An arginine sits on a helix of the target, a YCII-related domain-containing protein from Hyphomicrobiales, with a second arginine one turn away. Side chains like these offer a binder both a positively charged tip and a hydrocarbon stem.

Target: MPERSRFDMPHFLCKLRPPRTTFISDMTPDEVQLMRAHREYWTPRVETGAVVAMGPVADPAGGYGVAIIEAASEAALEAMQGADPVIAAGRGFAYENCRMLGIAVRPSQPLAPITSVSP

Starting design, a 92-residue minibinder: DPYVSAEEFVEILRDPDKAYEYISRLIEYLVGEGFTKSEVSEMLMFGFSMRIGDILEEYKEEYPEEYEELKENAEEFLKMARELIDEYFRRR

Folding the sequences together gives this model.
Amino acid sequence: MPERSRFDMPHFLCKLRPPRTTFISDMTPDEVQLMRAHREYWTPRVETGAVVAMGPVADPAGGYGVAIIEAASEAALEAMQGADPVIAAGRGFAYENCRMLGIAVRPSQPLAPITSVSP
Amino acid sequence: DPYVSAEEFVEILRDPDKAYEYISRLIEYLVGEGFTKSEVSEMLMFGFSMRIGDILEEYKEEYPEEYEELKENAEEFLKMARELIDEYFRRR
Repeated sequence: MPERSRFDMPHFLCKLRPPRTTFISDMTPDEVQLMRAHREYWTPRVETGAVVAMGPVADPAGGYGVAIIEAASEAALEAMQGADPVIAAGRGFAYENCRMLGIAVRPSQPLAPITSVSP
Repeated sequence: DPYVSAEEFVEILRDPDKAYEYISRLIEYLVGEGFTKSEVSEMLMFGFSMRIGDILEEYKEEYPEEYEELKENAEEFLKMARELIDEYFRRR
């Protein structure tokens, strides 16, 4: 039974900085479709557990994306992020990553009460 | 619940009078909940953008001859939404 995956997986706080501070409020339709591709890229990784949590953040200085990502190394993280369509498109998005010193997460299993997801 | 169907949202995108009423109703709702201009702007523009992204992908696949016009309608909708938010908060 492989024991390494349970004890060797660092977590990273990842901030996705859009190309301008007004981005969330003034996306063009092409940018909207790019952000859809970005969401579709990461959604399966939420299901596998590689992404612990992700979502957009409202900030008076400009909205940005945030994710907590489990990866074997900084190199593995950067490879995963480089394949993100929003980075691959070369439109001025950038990731800023910090290694987390620890993490506590709630259980994701059905044994806990499940909050319904609103459409 | 003020949720609109995807079919209803496409009709809203195509009709400026419906768009005006829909956006205005949502602005009034969020302001009534106590959100600031910045919060209303980001919540609405993000939410509209997500719905528009889903709809445009569907049309690109299923109705390619209508896709470019709907994309233009979506751009006009997003512009109207930004303008209505600014106007609402300017009238105070």

Every structure and binding effect below is computed, and however believable, none has been measured. The starting design, which has no reliably predicted placement on the target, is the first baseline. Each variant is made from the current baseline and compared with it. All substitutions are in the binder, on its third helix unless stated otherwise.

E57D ranks worse. The acidic side chain loses one carbon, but neither design docks convincingly, so no contact can explain the difference.

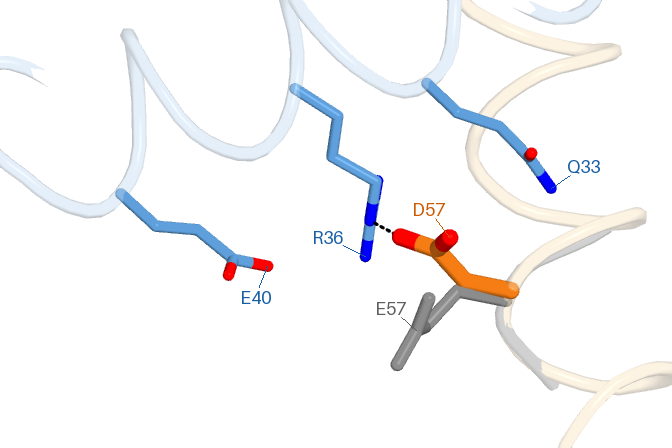
E57D near target Q33, R36 and E40, with the old side chain in gray, the new in orange and target residues in blue. Dashes in these pictures mark polar contacts in a single prediction; the description keeps to bonds found in a majority of the models.

S49F is also expected to hurt. An aromatic ring replaces a small hydroxyl group, yet the binding mode remains unresolved, and the starting design stays the baseline.

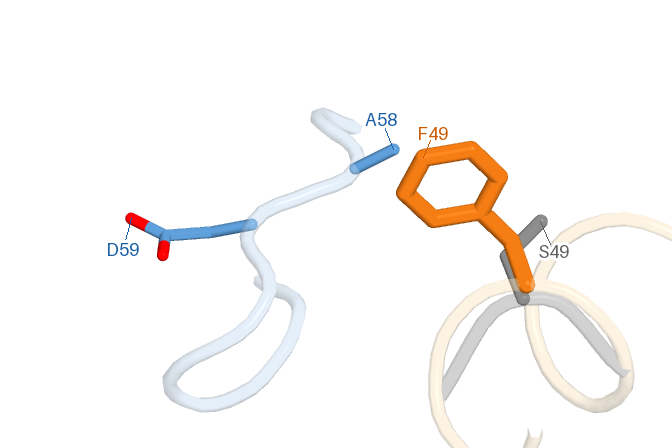
S49F near target A58 and D59, with the old binder laid onto the new pose.

E42Q+F46Y ranks far better and becomes the baseline. A well-defined complex now appears. Q42 lies against target I24 and A58 and hydrogen-bonds to the backbone of D59 and G63, while Y46 rests on target I24 and P56. An amide can donate hydrogen bonds that a charged glutamate cannot, and it avoids repulsion from target D59. That may contribute, but the two substitutions share the credit.

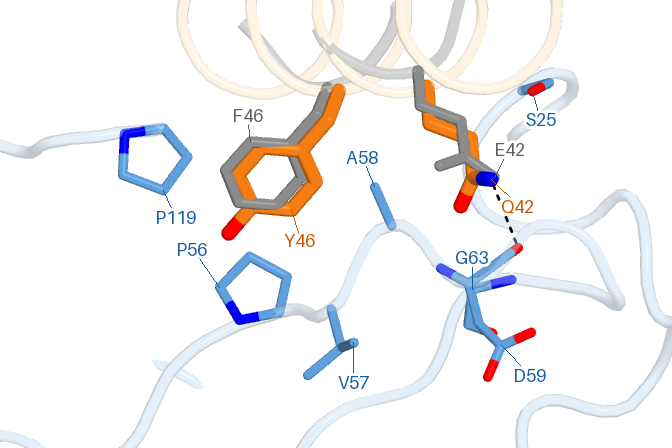
E42Q+F46Y with target S25, P56, V57, A58, D59, G63 and P119.

With G53E+D54L, predicted affinity falls sharply. In the baseline, G53 only grazes target V32, Q33 and R36, while D54 forms salt bridges with R36 and R39. The variant has no dependable pose. Losing the charge at 54 or crowding position 53 could each be responsible.

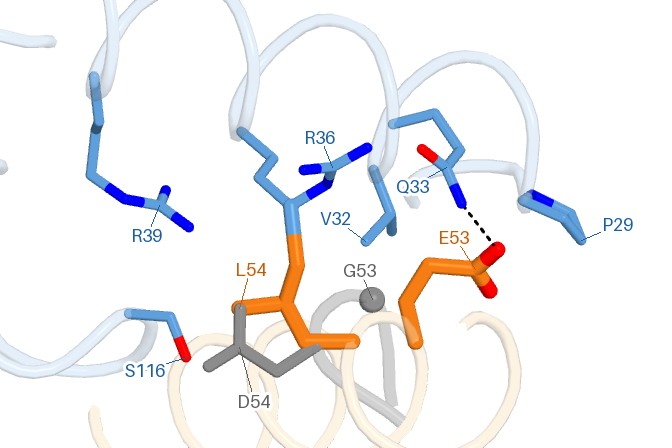
G53E+D54L with target P29, V32, Q33, R36, R39 and S116.

Y46R is predicted to destabilize the complex severely. The tyrosine covers target I24 and P56, and with arginine the model no longer settles on a placement. A flexible, charged side chain is probably a poor replacement for a ring on this nonpolar patch.

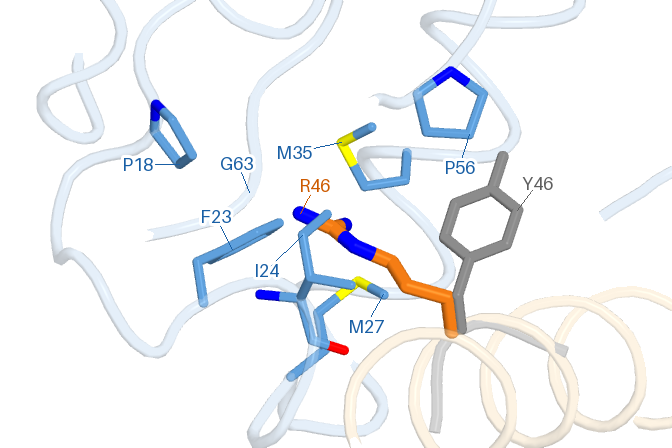
Y46R laid onto the earlier design's pose, with target P18, F23, I24, M27, M35, P56 and G63.

G53A is expected to help and is carried forward. Alanine sits against target R36, which glycine scarcely reached. Binder S38 also gains a hydrogen bond to the backbone of target P60, and binder E39 meets the same proline, although binder S41 loses its bond to target S25. The methyl group plausibly fills a small gap, and alanine favors a helix more than glycine does.

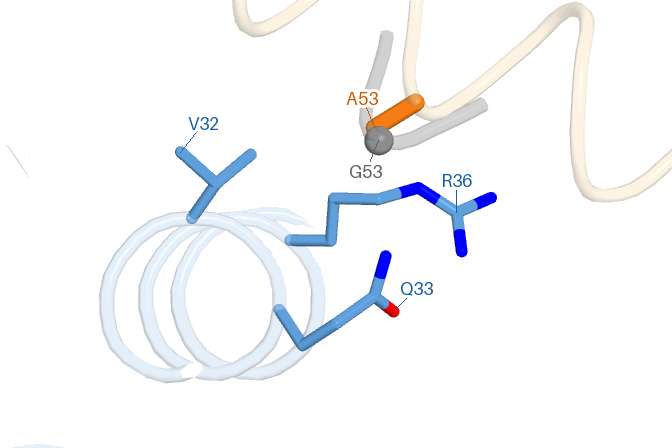
G53A with target V32, Q33 and R36.

S41N ranks worse. Asparagine hydrogen-bonds to target S25, which the serine only brushes. However, binder S38 and E39 lose their contacts with target P60, and binder Y46 loses one with target M27. The new bond seems to cost more elsewhere than it provides.

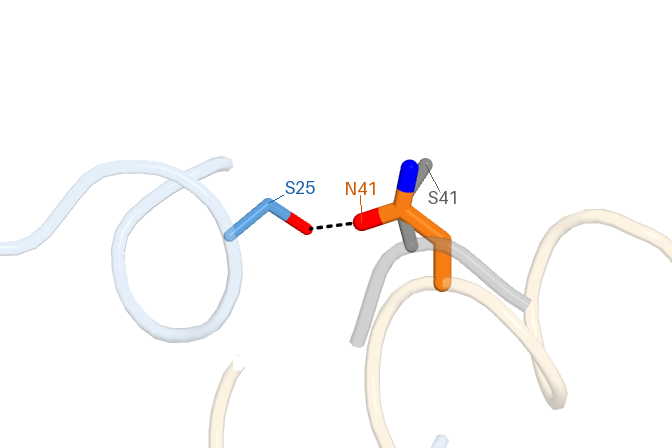
S41N with target S25.

Predicted affinity rises with E39V, giving a new baseline. Both side chains lie against target P60, so the contacts alone do not explain the gain. Valine may be a better match for the nonpolar proline ring, and it removes a negative charge from the neighborhood of target D59.

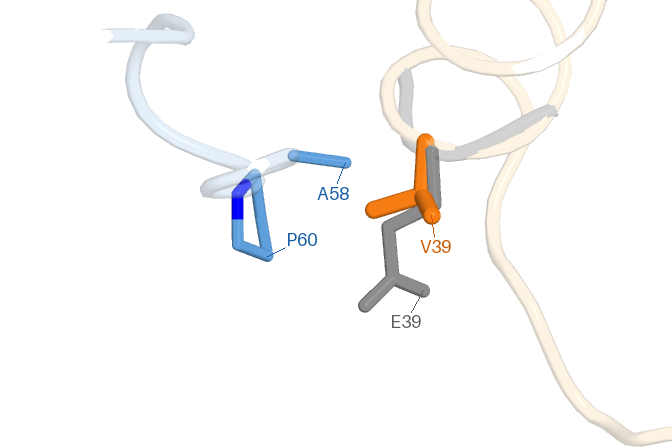
E39V with target A58 and P60.

T36I+E57R ranks far worse, and the pose becomes uncertain. Binder T36, in a loop, has no lasting contact with the target, whereas E57 leans on target R36. Repulsion between the new arginine and the target's is a reasonable suspect, though the loop substitution cannot be excluded.

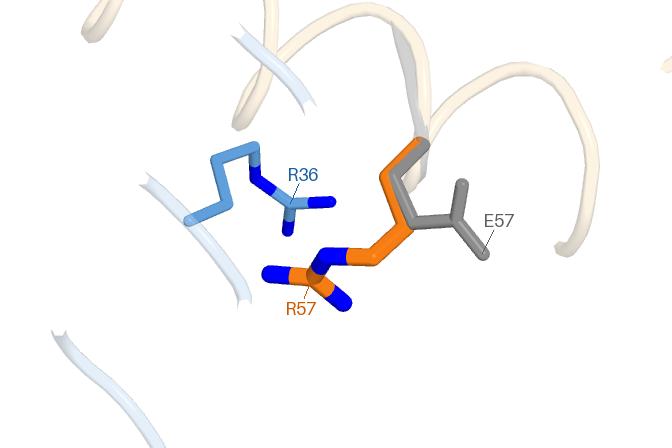
E57R laid onto the earlier design's pose, with target R36.

A53D lowers predicted affinity. Where alanine touches target R36, aspartate contacts V32 and R36, hydrogen-bonds to Q33 and forms salt bridges with R36 and R39. Meanwhile, binder M50 loses its packing against target M35 and R36. The new polar interactions apparently fail to compensate, perhaps because charged groups must shed water to form them.

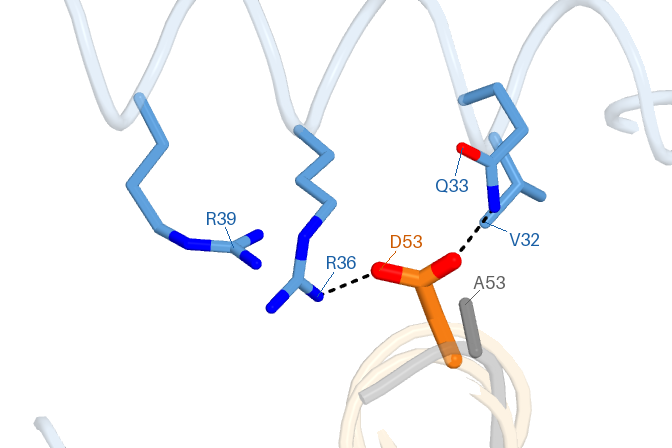
A53D with target V32, Q33, R36 and R39.

D54N is expected to hurt. The salt bridges to target R36 and R39 give way to a hydrogen bond with R36, although binder M50 now reaches target R39 and binder E57 pairs with target R36. Asparagine has nearly the shape of aspartate, so the result suggests that the negative charge matters here.

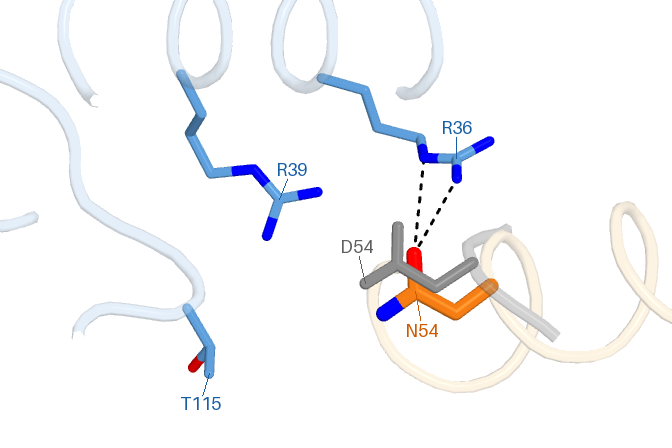
D54N with target R36, R39 and T115.

Q42L brings a steep fall in predicted affinity. Leucine keeps the packing against target I24 and A58 but cannot hydrogen-bond to the backbone of D59 and G63. Binder S38 also loses its bond to target P60, and Y46 its contact with target M27. New contacts from binder S41 and M50 do not make up for this, which points to the glutamine's amide as an anchor.

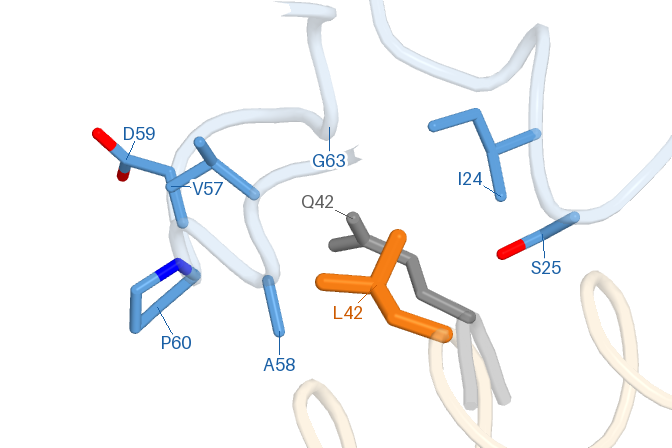
Q42L with target I24, S25, V57, A58, D59, P60 and G63.

M50Y ranks much worse. Methionine fits against target M35 and R36, whereas tyrosine lies against R39, and binder Y46 comes away from target I24 and M27. Binder S41, E75 and R82 pick up contacts with target S25, P29 and D26, respectively. The rigid ring may shift the binder out of a fit that flexible methionine allows.

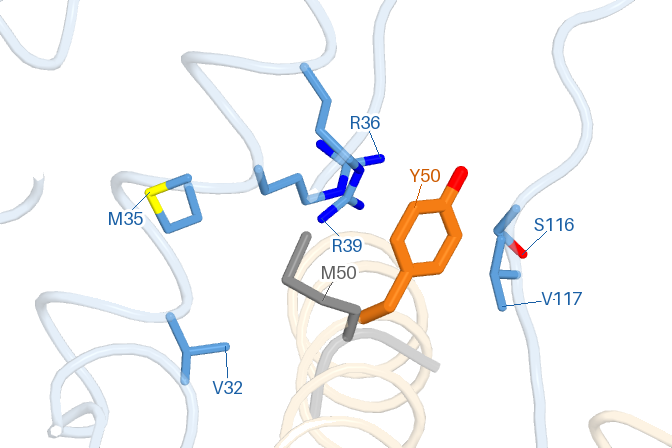
M50Y with target V32, M35, R36, R39, S116 and V117.

S38L is predicted to destabilize the complex. Leucine still touches target P60 but loses the serine's hydrogen bond to its backbone. Binder Q42 also loses its bond to target G63, while binder R82 gains one to the backbone of target S25. A small hydroxyl side chain seems to suit this target loop better than added bulk.

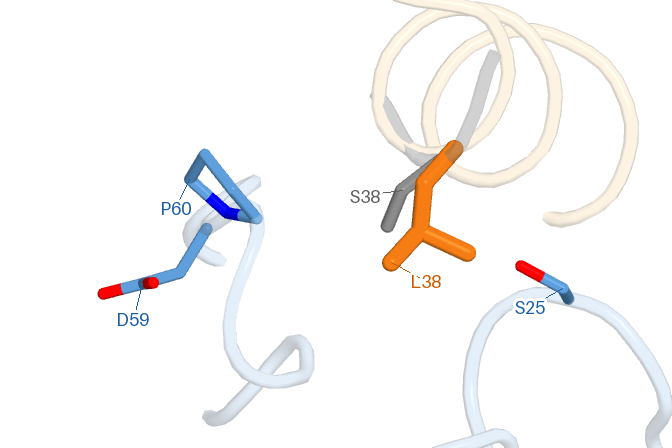
S38L with target S25, D59 and P60.

S49K is predicted to stabilize the complex and joins the baseline. Serine touches only target V32, while lysine packs against both V32 and M27 and hydrogen-bonds to the M27 backbone. Its hydrocarbon stem and amino tip probably both contribute. Size alone may not suffice, since phenylalanine here ranked worse, albeit in a design with no settled pose.

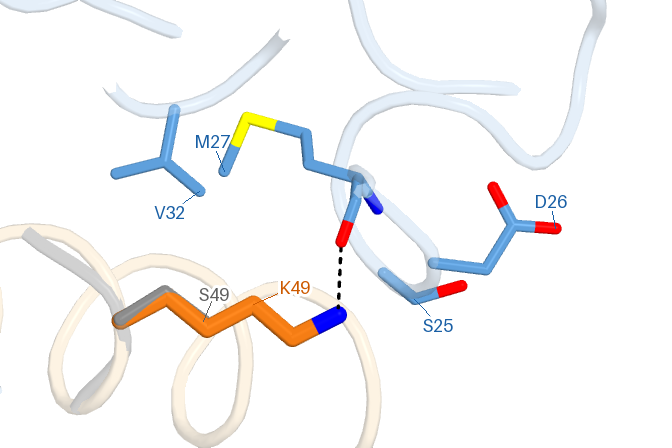
S49K with target S25, D26, M27 and V32.

Y46I is expected to hurt badly. Isoleucine contacts the same target residues, I24, M27 and P56, and the only loss is the packing of binder K49 on target M27. The contacts say little about why the drop is so large. Together with Y46R, it suggests that the patch prefers tyrosine's broad ring, or perhaps its hydroxyl group.

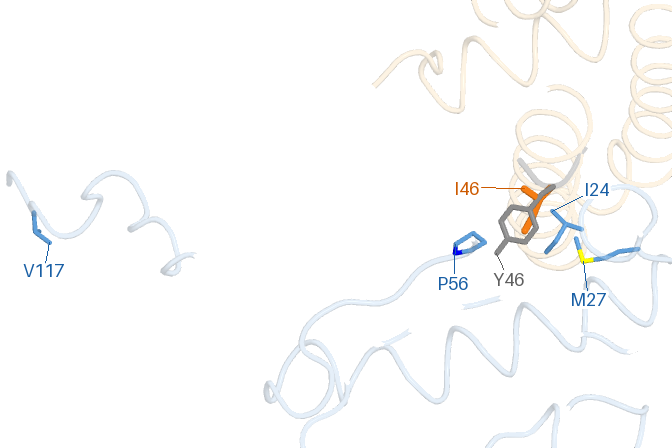
Y46I with target I24, M27, P56 and V117.

L26N+M43V leaves predicted affinity about unchanged and is not kept. Binder position 26, on the second helix, has no persistent target contact with either residue. M43 skims target A58 and P119, and valine skims only A58, so there seems little to gain or lose.

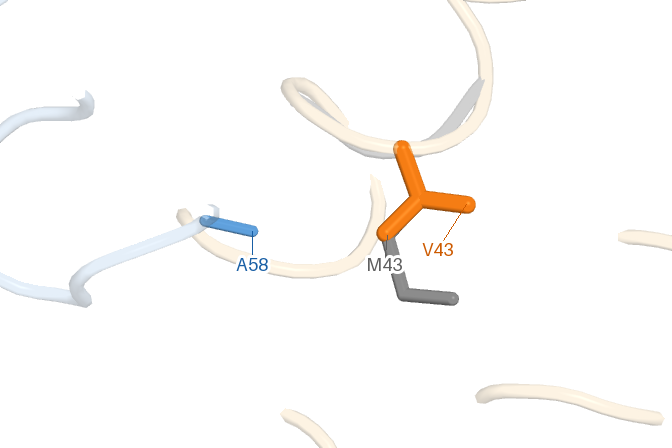
M43V with target A58.

A6D+E57D ranks about level with the baseline, which stays. Position 6, on the binder's first helix, does not engage the target in either design. D57 retains the glutamate's packing on target R36 and adds a salt bridge to it, with no net benefit for the pair. E57D alone ranked worse in the starting design, so its effect may depend on the background.

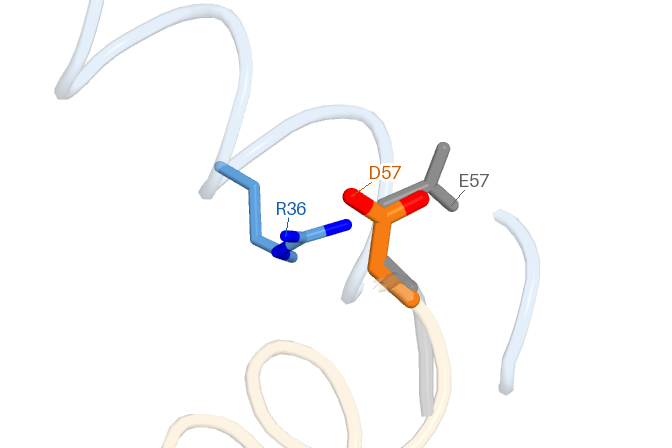
E57D with target R36.

Y63K makes essentially no difference to the ranking and is not adopted. Neither tyrosine nor lysine at this binder loop position holds a contact with the target, which likely explains the tolerance.

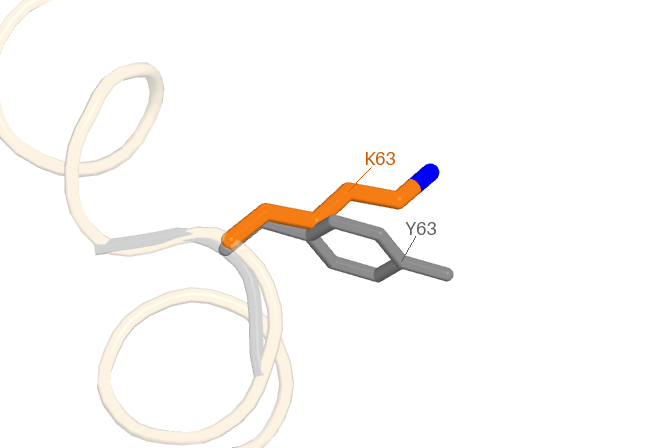
Y63K, with no target residue close enough to be drawn.

The best design is therefore E39V+E42Q+F46Y+S49K+G53A. It ranks far better than the starting design and has a confidently predicted interface.

Final design: DPYVSAEEFVEILRDPDKAYEYISRLIEYLVGEGFTKSVVSQMLMYGFKMRIADILEEYKEEYPEEYEELKENAEEFLKMARELIDEYFRRR

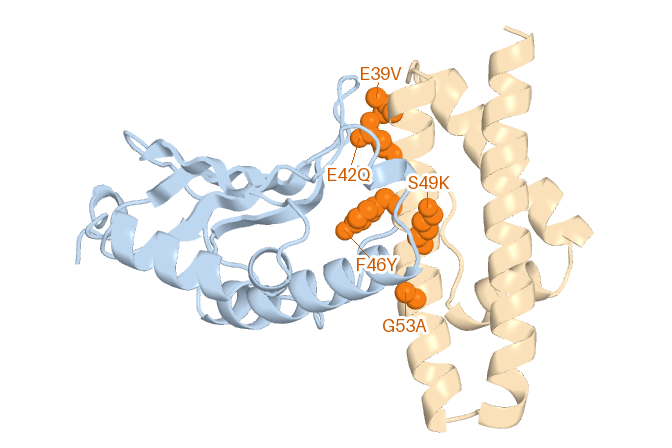
The whole final complex, with the target in pale blue, the binder in pale orange and side chains that differ from the start as orange spheres.

Against this target, the predictions favor a single helix, the binder's third, running from the loop around target P60 to the helix bearing target R36 and R39. At the loop end, they favor hydrogen bonds to the target's backbone, made by a small hydroxyl side chain at binder position 38 and a glutamine at 42, with valine at 39 against the proline.

In the middle, they favor tyrosine at 46 over target I24, M27 and P56, lysine at 49 along target M27 and V32, and flexible methionine at 50 against target M35 and R36. Binder M45 touches target S25, though it was never varied. At the arginine end, they favor alanine at 53 and a negative charge at 54, with an acidic residue at 57 also resting on target R36.

The predictions argue against leucine at 38 or 42, arginine or isoleucine at 46, tyrosine at 50, aspartate at 53 and neutralizing 54. A positive charge at 57 is suspect, though it was tested only alongside another substitution. They also discourage adding a polar contact, as with asparagine at 41, when it comes at the expense of packing already in place.